# Reshaping a nanobody's interface with an archaeal thioredoxin

The starting design is a 117-residue nanobody, a single antibody domain, modelled against a thioredoxin from Archaea. Every structure and binding effect described here is computed, and none is measured. Residues are numbered sequentially along each chain, without an antibody numbering scheme.

Target sequence: MEITDRTFEQEVLQSDVPVFVDFWASWCLPCKVIEEILGELEEEFDGQVKICKMNVDRNRFTAQQYDIFGLPTYIIFRNGSPIFRDMAAKSKKEFREIIEKYCL

Starting nanobody: QVQLVESGGGLVQAGGSLRLSCAASGIIASMTIMAWYRQDPGKQRALVARIYLFGGTTYDDSVKGRFTISRDNAKNTVHLQMNSLKPEDTAVYYCNAVVFSELKIYWGQGTQVTVSS

Co-folded model of the target and the binder:
């Protein structure tokens, strides 16, 4: 699900389930592969985690508030708070383990 | 327009306590993220404590266990309970609020905290 500065509070901070936010931009070569991996994982977890993506060039307000300095960057939100943050490309297995640890 | 107004600063002896308060003036949307920053002369403002919409908090390592941030969403206020104060805590303290519904950041004018030995 793509989100913006205008929808971030509703879709991420006020979500009833944990939200995995994938920060991306068009100049981020690995971001497309990661987006595909996260889409597959969202189906595997069947609504237990919400996967969102946010373009940092189009949504600078949110990117600044969470100090997005490099891509890819991932932040997991639970109950309106960031509880996990990491960078760099990861395998599907690594993302699954992260989601299981922080979202379940 | 929203303005943030700090209070509770002042002069205190080392080992003492202060409670900083920050209130928003005017009619505003809910403050999404509230924080306290400090500024030393010639330096940029540095985060001291942050509190998220539903009560999650983060603290600078130098204040963990001594300072507690809290918020009252009904009154749009944030507080910083400062215990076991040290001379190193001397700075101007600023209230900060992020309001996502407005896509705006508000700053207070600052309150001086001075801790004497």
């Amino acid at each position: 699900m793509e989100i913006t500065d205008r929808t971030f509070e509703q879709e991420v901070l006020q979500s009833d389930v944990p939200v995995f936010v994938d920060f991306w931009a068009s100049w981020c070569l690995p971001c497309k592969v990661i987006e595909e991996i996260l889409g597959e994982l969202e189906e595997e977890f069947d609504g237990q985690v919400k996967i969102c993506k946010m373009n940092v060039d189009r949504n600078r307000f949110t990117a600044q508030q969470y100090d997005i300095f490099g891509l890819p960057t991932y932040i997991i939100f639970r109950n309106g708070s960031p509880i996990f943050r990491d960078m760099a490309a990861k395998s599907k297995k690594e993302f699954r383990e992260i989601i299981e640890k922080y979202c379940l | 327009q929203v303005q943030l107004v700090e209070s509770g600063g002042g002069l205190v002896q080392a080992g003492g306590s202060l409670r900083l308060s920050c209130a928003a003036s005017g009619i505003i949307a809910s403050m999404t993220i509230m924080a306290w920053y400090r500024q030393d002369p010639g330096k940029q403002r540095a985060l001291v404590a942050r509190i998220y919409l539903f009560g999650g908090t983060t603290y600078d390592d130098s204040v963990k266990g001594r300072f507690t941030i809290s918020r009252d969403n009904a009154k749009n206020t944030v507080h910083l309970q400062m215990n076991s104060l040290k001379p190193e805590d001397t700075a101007v303290y600023y209230c900060n609020a992020v309001v996502f519904s407005e896509l705006k950041i508000y700053w207070g004018q600052g309150t001086q905290v001075t801790v004497s030995s």

The nanobody's CDR3 loop lies across two target helices. Its Phe100 meets the target's Phe8, Glu9, Leu13, Phe61 and Thr62. Val98 and Ile105 of the same loop rest against target residues Phe61 and Gln65, while Leu103 reaches the target's Asp5, Arg6 and Phe61. In CDR1, Thr32 hydrogen-bonds to the target's Glu9. In CDR2, Tyr52 covers the target's strand residues Ser81 and Pro82, and Phe54 leans on its Gln14 and Asn79.

All mutations are in the nanobody. Each mutant is built from, and compared with, the best design so far, called the template.

## CDR1 and the flank of CDR3

The first mutant has arginine in place of Ser30 and asparagine in place of Thr58, and it is predicted to bind more tightly than the starting design. Ser30 has no stable partner, whereas the long, positively charged arginine forms a salt bridge with the target's Glu9. Position 58, in CDR2, makes no lasting contact either way. The salt bridge is the likelier explanation, although the mutations are not tested separately. Both enter the template.

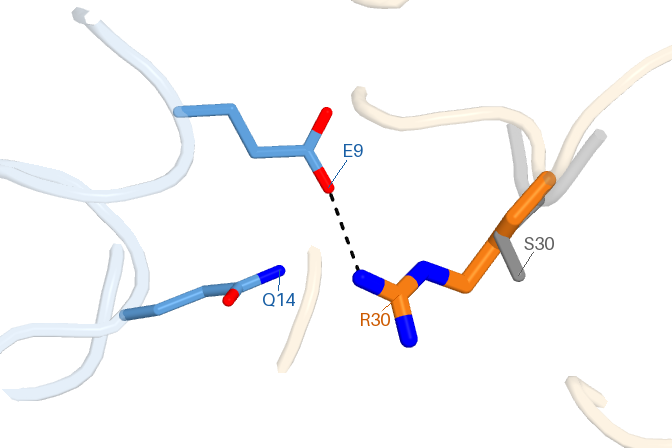
Arginine in place of Ser30 beside the target's Glu9 and Gln14, with the old side chain gray, the new one orange and target residues blue. Each close-up shows one of several predicted models, with close polar atoms joined by dashes; only those that persist from model to model count as bonds in the text.

Next come threonine in place of Lys104 and aspartate in place of Ile105, and the computed verdict is a loss. Position 104 only grazes the target's Phe61 in either form. Ile105 lies against the target's Phe61 and Gln65, but the shorter, charged aspartate hardly reaches the ring, and the nanobody's Thr32 also loses its packing against the target's Glu9. Giving up hydrophobic contact plausibly costs something, and the template stays as it is.

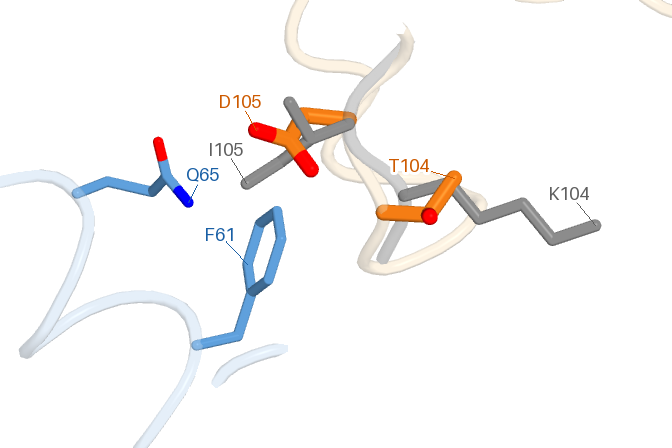
Aspartate in place of Ile105 and threonine in place of Lys104, with the target's Phe61 and Gln65.

## CDR2 and its neighbours

Serine in place of Arg30, phenylalanine in place of Tyr52 and tyrosine in place of Leu53 make what is probably a worse binder in the model. The salt bridge to the target's Glu9 becomes a hydrogen bond. Phe52 keeps the strand contacts and adds the target's Tyr66, while Tyr53 loses the leucine's faint touch on the first helix. The nanobody's Met31 gains contacts with that helix, but its Thr32 lets go of target Glu9 and its Ile105 of target Gln65. With so much shifting, no single cause stands out, and the mutant is dropped.

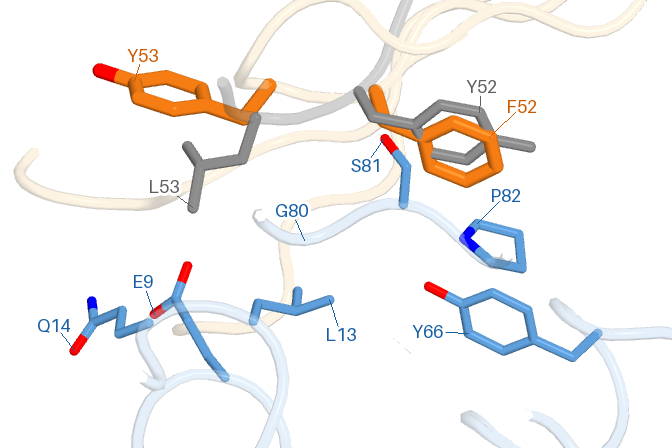
Phenylalanine in place of Tyr52 and tyrosine in place of Leu53, among target residues including Leu13, Tyr66, Ser81 and Pro82.

Once it has serine in place of Thr32, phenylalanine in place of Ile33 and lysine in place of Tyr52, the nanobody is expected to bind far more loosely. It cannot be placed reliably on the target, so there are no new contacts to read. The mutations trim a partner of the target's Glu9, add bulk near its Tyr66 and swap the ring over its Pro82 for a flexible, charged chain. Any of these could be responsible, and none is kept.

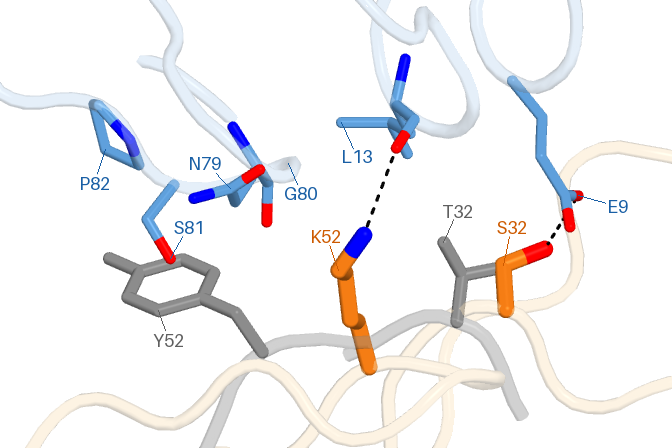
Lysine in place of Tyr52 and serine in place of Thr32, with the target's Glu9, Leu13, Ser81 and Pro82.

Carrying glycine in place of Ala29 and arginine in place of Phe54, the nanobody is predicted to bind about as well as the template, which is retained. Position 29 stays clear of the target. Arg54 preserves the phenylalanine's contact with the target's Asn79, and adds a hydrogen bond to the backbone of its Ser15 and a salt bridge with its Asp16. Exposed polar groups already interact well with water, which may be why the extra bonds bring no net benefit.

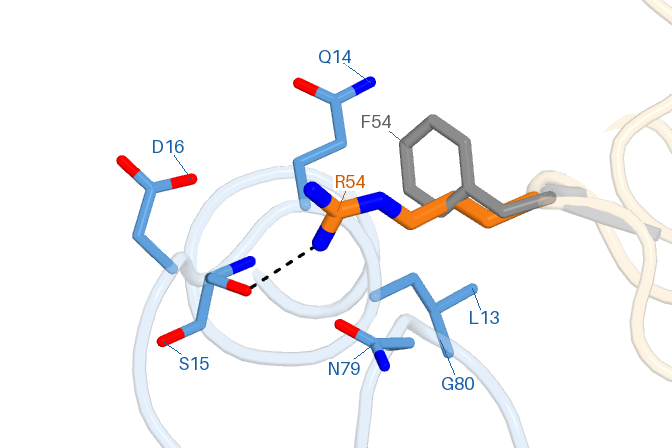
Arginine in place of Phe54, with the target's Ser15, Asp16 and Asn79.

The mutant with methionine in place of Leu53 and glutamine in place of Phe54 is modelled as binding less tightly than the template. Met53 settles against the target's Leu13, which the leucine only brushes, and Gln54 still meets the target's Asn79. Elsewhere, the nanobody's Phe100 gains target Tyr66, while its Thr32 loses packing against target Glu9. These contacts do not clearly explain the decline, and the pair is set aside.

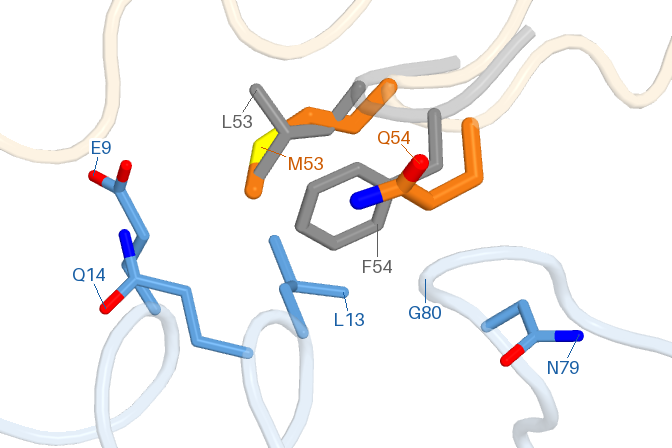
Glutamine in place of Phe54 and methionine in place of Leu53, with the target's Leu13, Gln14 and Asn79.

## Across the helices and the strand

Asparagine in place of Thr32 now joins threonine in place of Lys104 and aspartate in place of Ile105, and the predicted result is a gain. The latter two lose on their own against this same template, so the asparagine makes the difference in this combination. Its amide keeps the hydrogen bond to the target's Glu9, and its packing shifts to the target's Leu13.

Asp105 again gives up most of the isoleucine's contact, and the nanobody's Phe54 loosens from target Asn79. However, its Ile33 and Phe100 now both meet the target's Tyr66, and its Arg50 forms a salt bridge with the target's Asp67. This suggests that one small change can reseat several loops. All three mutations enter the template.

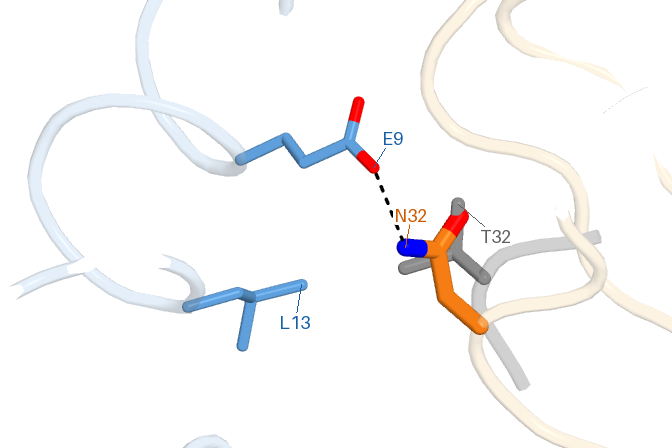
Asparagine in place of Thr32, with the target's Glu9 and Leu13.

With serine in place of Tyr52 and leucine in place of Thr104, the model indicates a much worse binder. No dependable arrangement of the complex emerges. Serine removes the ring that covers the target's Ser81 and Pro82, and leucine adds a greasy side chain at the edge of its Phe61. Their effects cannot be separated, and both are discarded.

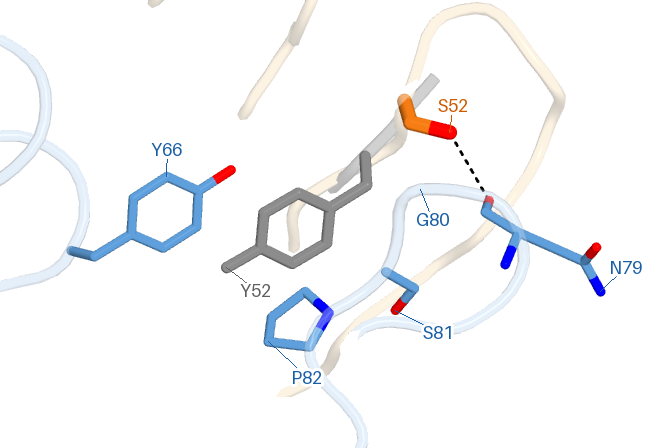
Serine in place of Tyr52, with the target's Tyr66, Ser81 and Pro82.

Once tryptophan stands in place of Phe54, tyrosine in place of Phe100 and phenylalanine in place of Leu103, predicted binding is far looser. The docking is again too uncertain to interpret. In the template, Phe100 is surrounded by side chains from both target helices, and Leu103 fits against the target's Asp5, Arg6 and Phe61. A buried hydroxyl without a partner, or crowding from several enlargements at once, might be the trouble. The template is unchanged.

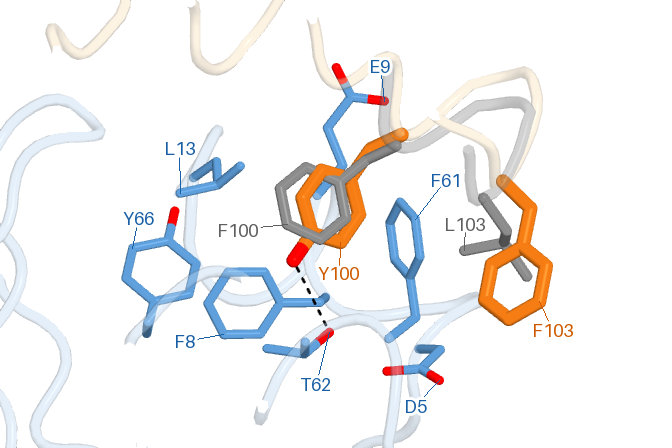
Tyrosine in place of Phe100 and phenylalanine in place of Leu103, with the target's Asp5, Phe8, Leu13, Phe61 and Thr62.

Carrying serine in place of Asn32, glycine in place of Ile33 and serine in place of Tyr52, the nanobody is expected to be a far weaker binder. The model finds no convincing position for it. Side chains that touch the target's Glu9, Leu13, Tyr66 and strand all shrink together, possibly leaving too little surface to hold it in place. This mutant is also dropped.

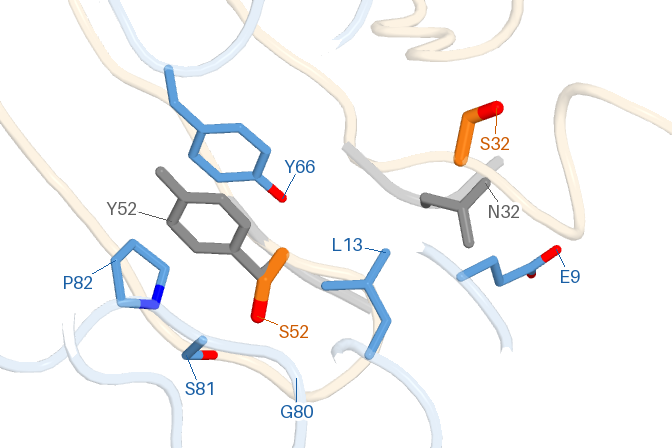
Serine in place of both Tyr52 and Asn32, with the mutant laid onto the earlier design's pose beside the target's Glu9, Leu13, Tyr66 and Pro82.

The mutant with phenylalanine in place of Tyr52 and serine in place of Gly56 is predicted to bind much less tightly than the template. Phe52 keeps the target's Pro82, exchanging its Ser81 for its Tyr66, and Ser56 only skims the target strand. Such modest changes do not account for so large a drop. Glycine permits backbone shapes that serine disfavors, so strain in CDR2 is one possibility. Neither mutation is retained.

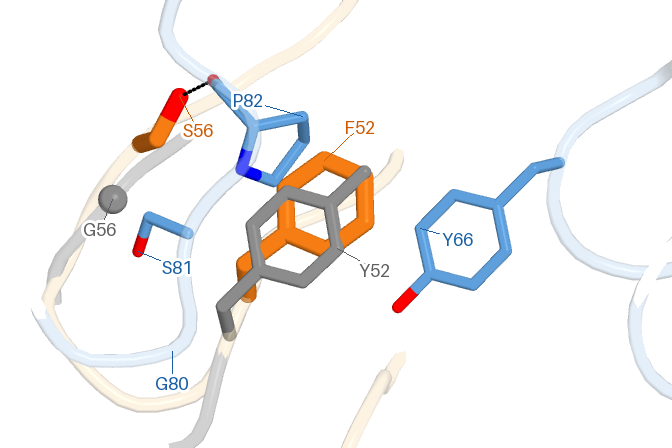
Phenylalanine in place of Tyr52 and serine in place of Gly56, with the target's Tyr66, Gly80, Ser81 and Pro82.

## The rim near the target's Glu9 and Asn79

Threonine in place of Ile28, asparagine in place of Arg30 and arginine in place of Phe54 together give a computed gain. Position 28 is out of contact before and after. Asn30 replaces the salt bridge to the target's Glu9 with a hydrogen bond, so a charge is apparently not essential there. Arg54 lies against the target's Asn79, which the phenylalanine by now scarcely reaches. Arginine at 54 has also appeared in a neutral mutant, so the credit stays with the group, and all three enter the template.

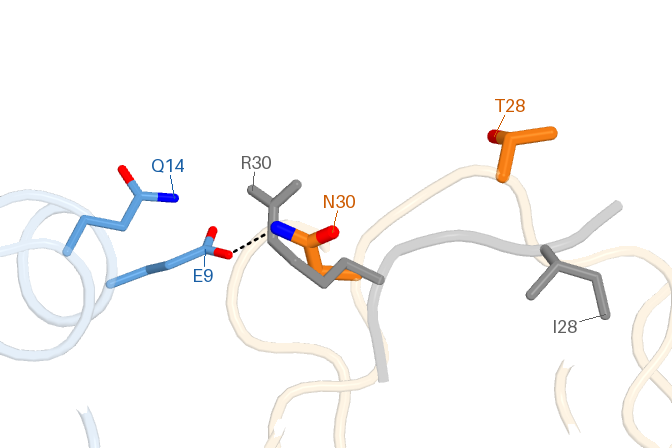
Asparagine in place of Arg30 and threonine in place of Ile28, with the target's Glu9 and Gln14.

Alanine in place of Ile33, leucine in place of Arg54 and asparagine in place of Asp105 make a much worse binder by prediction. Leu54 maintains contact with the target's Asn79, and Asn105 even gains a hydrogen bond to its Gln65. But Ala33 loses the isoleucine's light touch on the target's Gln65 and Tyr66, and the salt bridge from the nanobody's Arg50 to target Asp67 disappears. Ile33 may help support the surrounding loops, though this mutant cannot establish that. The template stands.

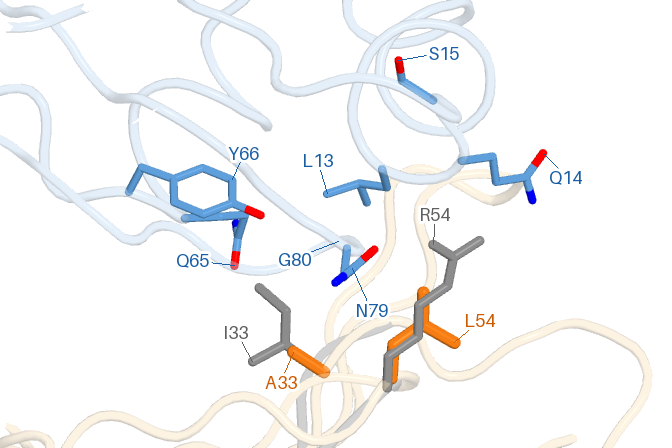
Leucine in place of Arg54 and alanine in place of Ile33, with the target's Gln65, Tyr66 and Asn79.

Once given serine in place of Thr28, arginine in place of Asn30 and glycine in place of Arg54, the nanobody is expected to bind much as before. Position 28 remains free, and Arg30 restores the salt bridge to the target's Glu9. Gly54 only brushes the target's Asn79 and Ser81, while the nanobody's Tyr52 picks up target Tyr66. Gains and losses may cancel, or these rim positions may simply be tolerant. The template is kept.

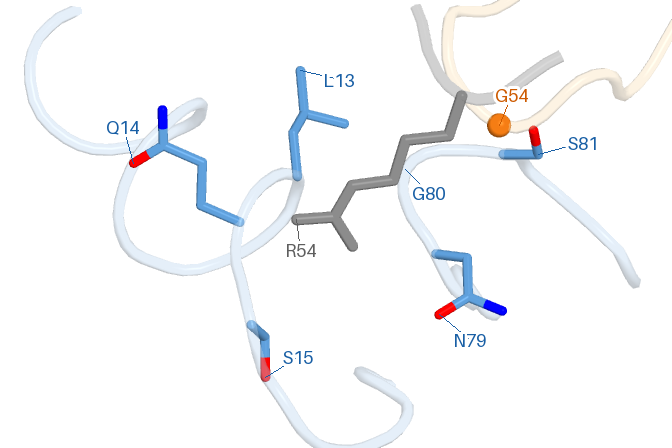
Glycine in place of Arg54, with the target's Ser15, Asn79 and Ser81.

## Around the target's Tyr66

Carrying isoleucine in place of Met31 and tryptophan in place of Phe100, the nanobody is predicted to be a stronger binder than the template. Position 31 has no steady partner in either form. Trp100 keeps the phenylalanine's contacts with the target's Phe8, Leu13, Phe61, Thr62, Gln65 and Tyr66, and adds a hydrogen bond to Thr62. Tryptophan suits such a site because it offers a broad hydrophobic face with one hydrogen-bond donor.

Around it, the nanobody's Asn32 gains packing against target Glu9, its Tyr52 bonds to target Tyr66 and its Arg54 bonds to the backbone of target Ser15, although Arg50 loses its salt bridge. Tryptophan is the likelier driver, but isoleucine could help shape CDR1. Both enter the template.

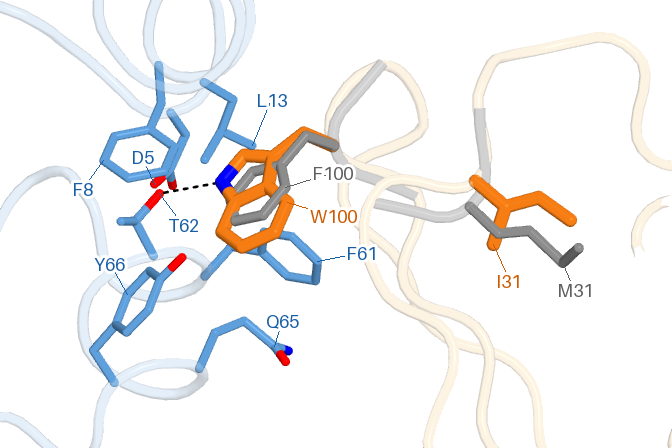
Tryptophan in place of Phe100 and isoleucine in place of Met31, with the target's Phe8, Leu13, Phe61, Thr62 and Tyr66.

The mutant with serine in place of Tyr52 and asparagine in place of Ser101 is modelled as binding about as tightly as the template, and is not carried forward. Ser52 gives up the tyrosine's contacts with the target's Tyr66, Ser81 and Pro82, instead touching its Gly80 and bonding to the backbone of its Asn79. The nanobody's Gly56 and Asn58 form hydrogen bonds to the target backbone at Asn79 and Pro82, and its Arg54 trades target Ser15 for a salt bridge with Asp16. In CDR3, Asn101 makes a backbone hydrogen bond to the target's Arg6, which serine only grazes. These bonds seem to compensate for the missing ring, so the earlier losses with Ser52 probably depend on their context.

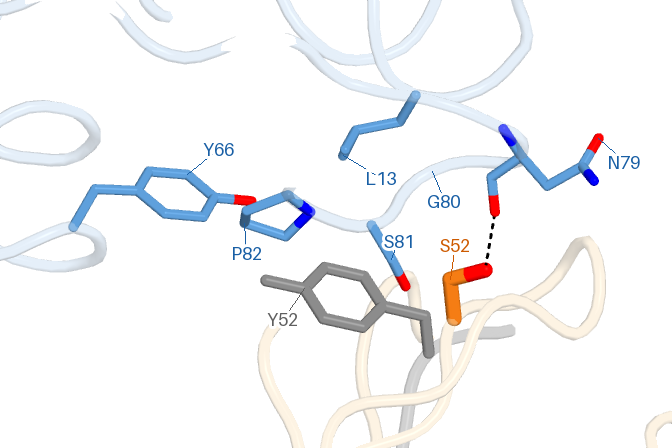
Serine in place of Tyr52, with the target's Tyr66, Asn79, Gly80, Ser81 and Pro82.

## What the target asks of a binder

The best design overall is the template that gains Ile31 and Trp100. It also differs from the start at Thr28, Asn30, Asn32, Arg54, Asn58, Thr104 and Asp105. It is predicted to bind far better than the starting nanobody, with a confidently modelled interface.

Final nanobody: QVQLVESGGGLVQAGGSLRLSCAASGITANINIMAWYRQDPGKQRALVARIYLRGGTNYDDSVKGRFTISRDNAKNTVHLQMNSLKPEDTAVYYCNAVVWSELTDYWGQGTQVTVSS

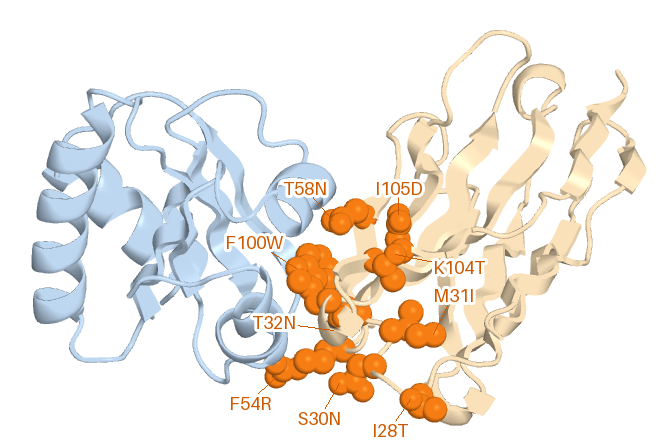
The final complex, with the target pale blue, the nanobody pale orange and the side chains that differ from the start as orange spheres.

The predictions favor a large aromatic residue at nanobody position 100, between the target's helices, with tryptophan also able to bond to target Thr62. The nanobody's Val98 and Leu103 complete the hydrophobic cover over target Phe61. The target's Glu9 suits hydrogen-bond donors at nanobody positions 30 and 32: asparagine has the clearest support at 32, while either asparagine or arginine serves at 30.

In CDR2, the predictions favor tyrosine at 52 against the target's Tyr66, Ser81 and Pro82, although serine can match it when backbone hydrogen bonds take over. Arginine at 54 suits the polar loops at the target's Ser15 and Asn79, without appearing essential.

The changes to avoid are replacing the nanobody's Ile33 or Gly56, putting phenylalanine at 52, and enlarging positions 54, 100 and 103 together, though each warning rests on combined mutations. Aspartate at 105 fares well only in the company of Asn32. An added salt bridge or hydrogen bond does not by itself mean tighter predicted binding, so each mutation has to be judged alongside its neighbours.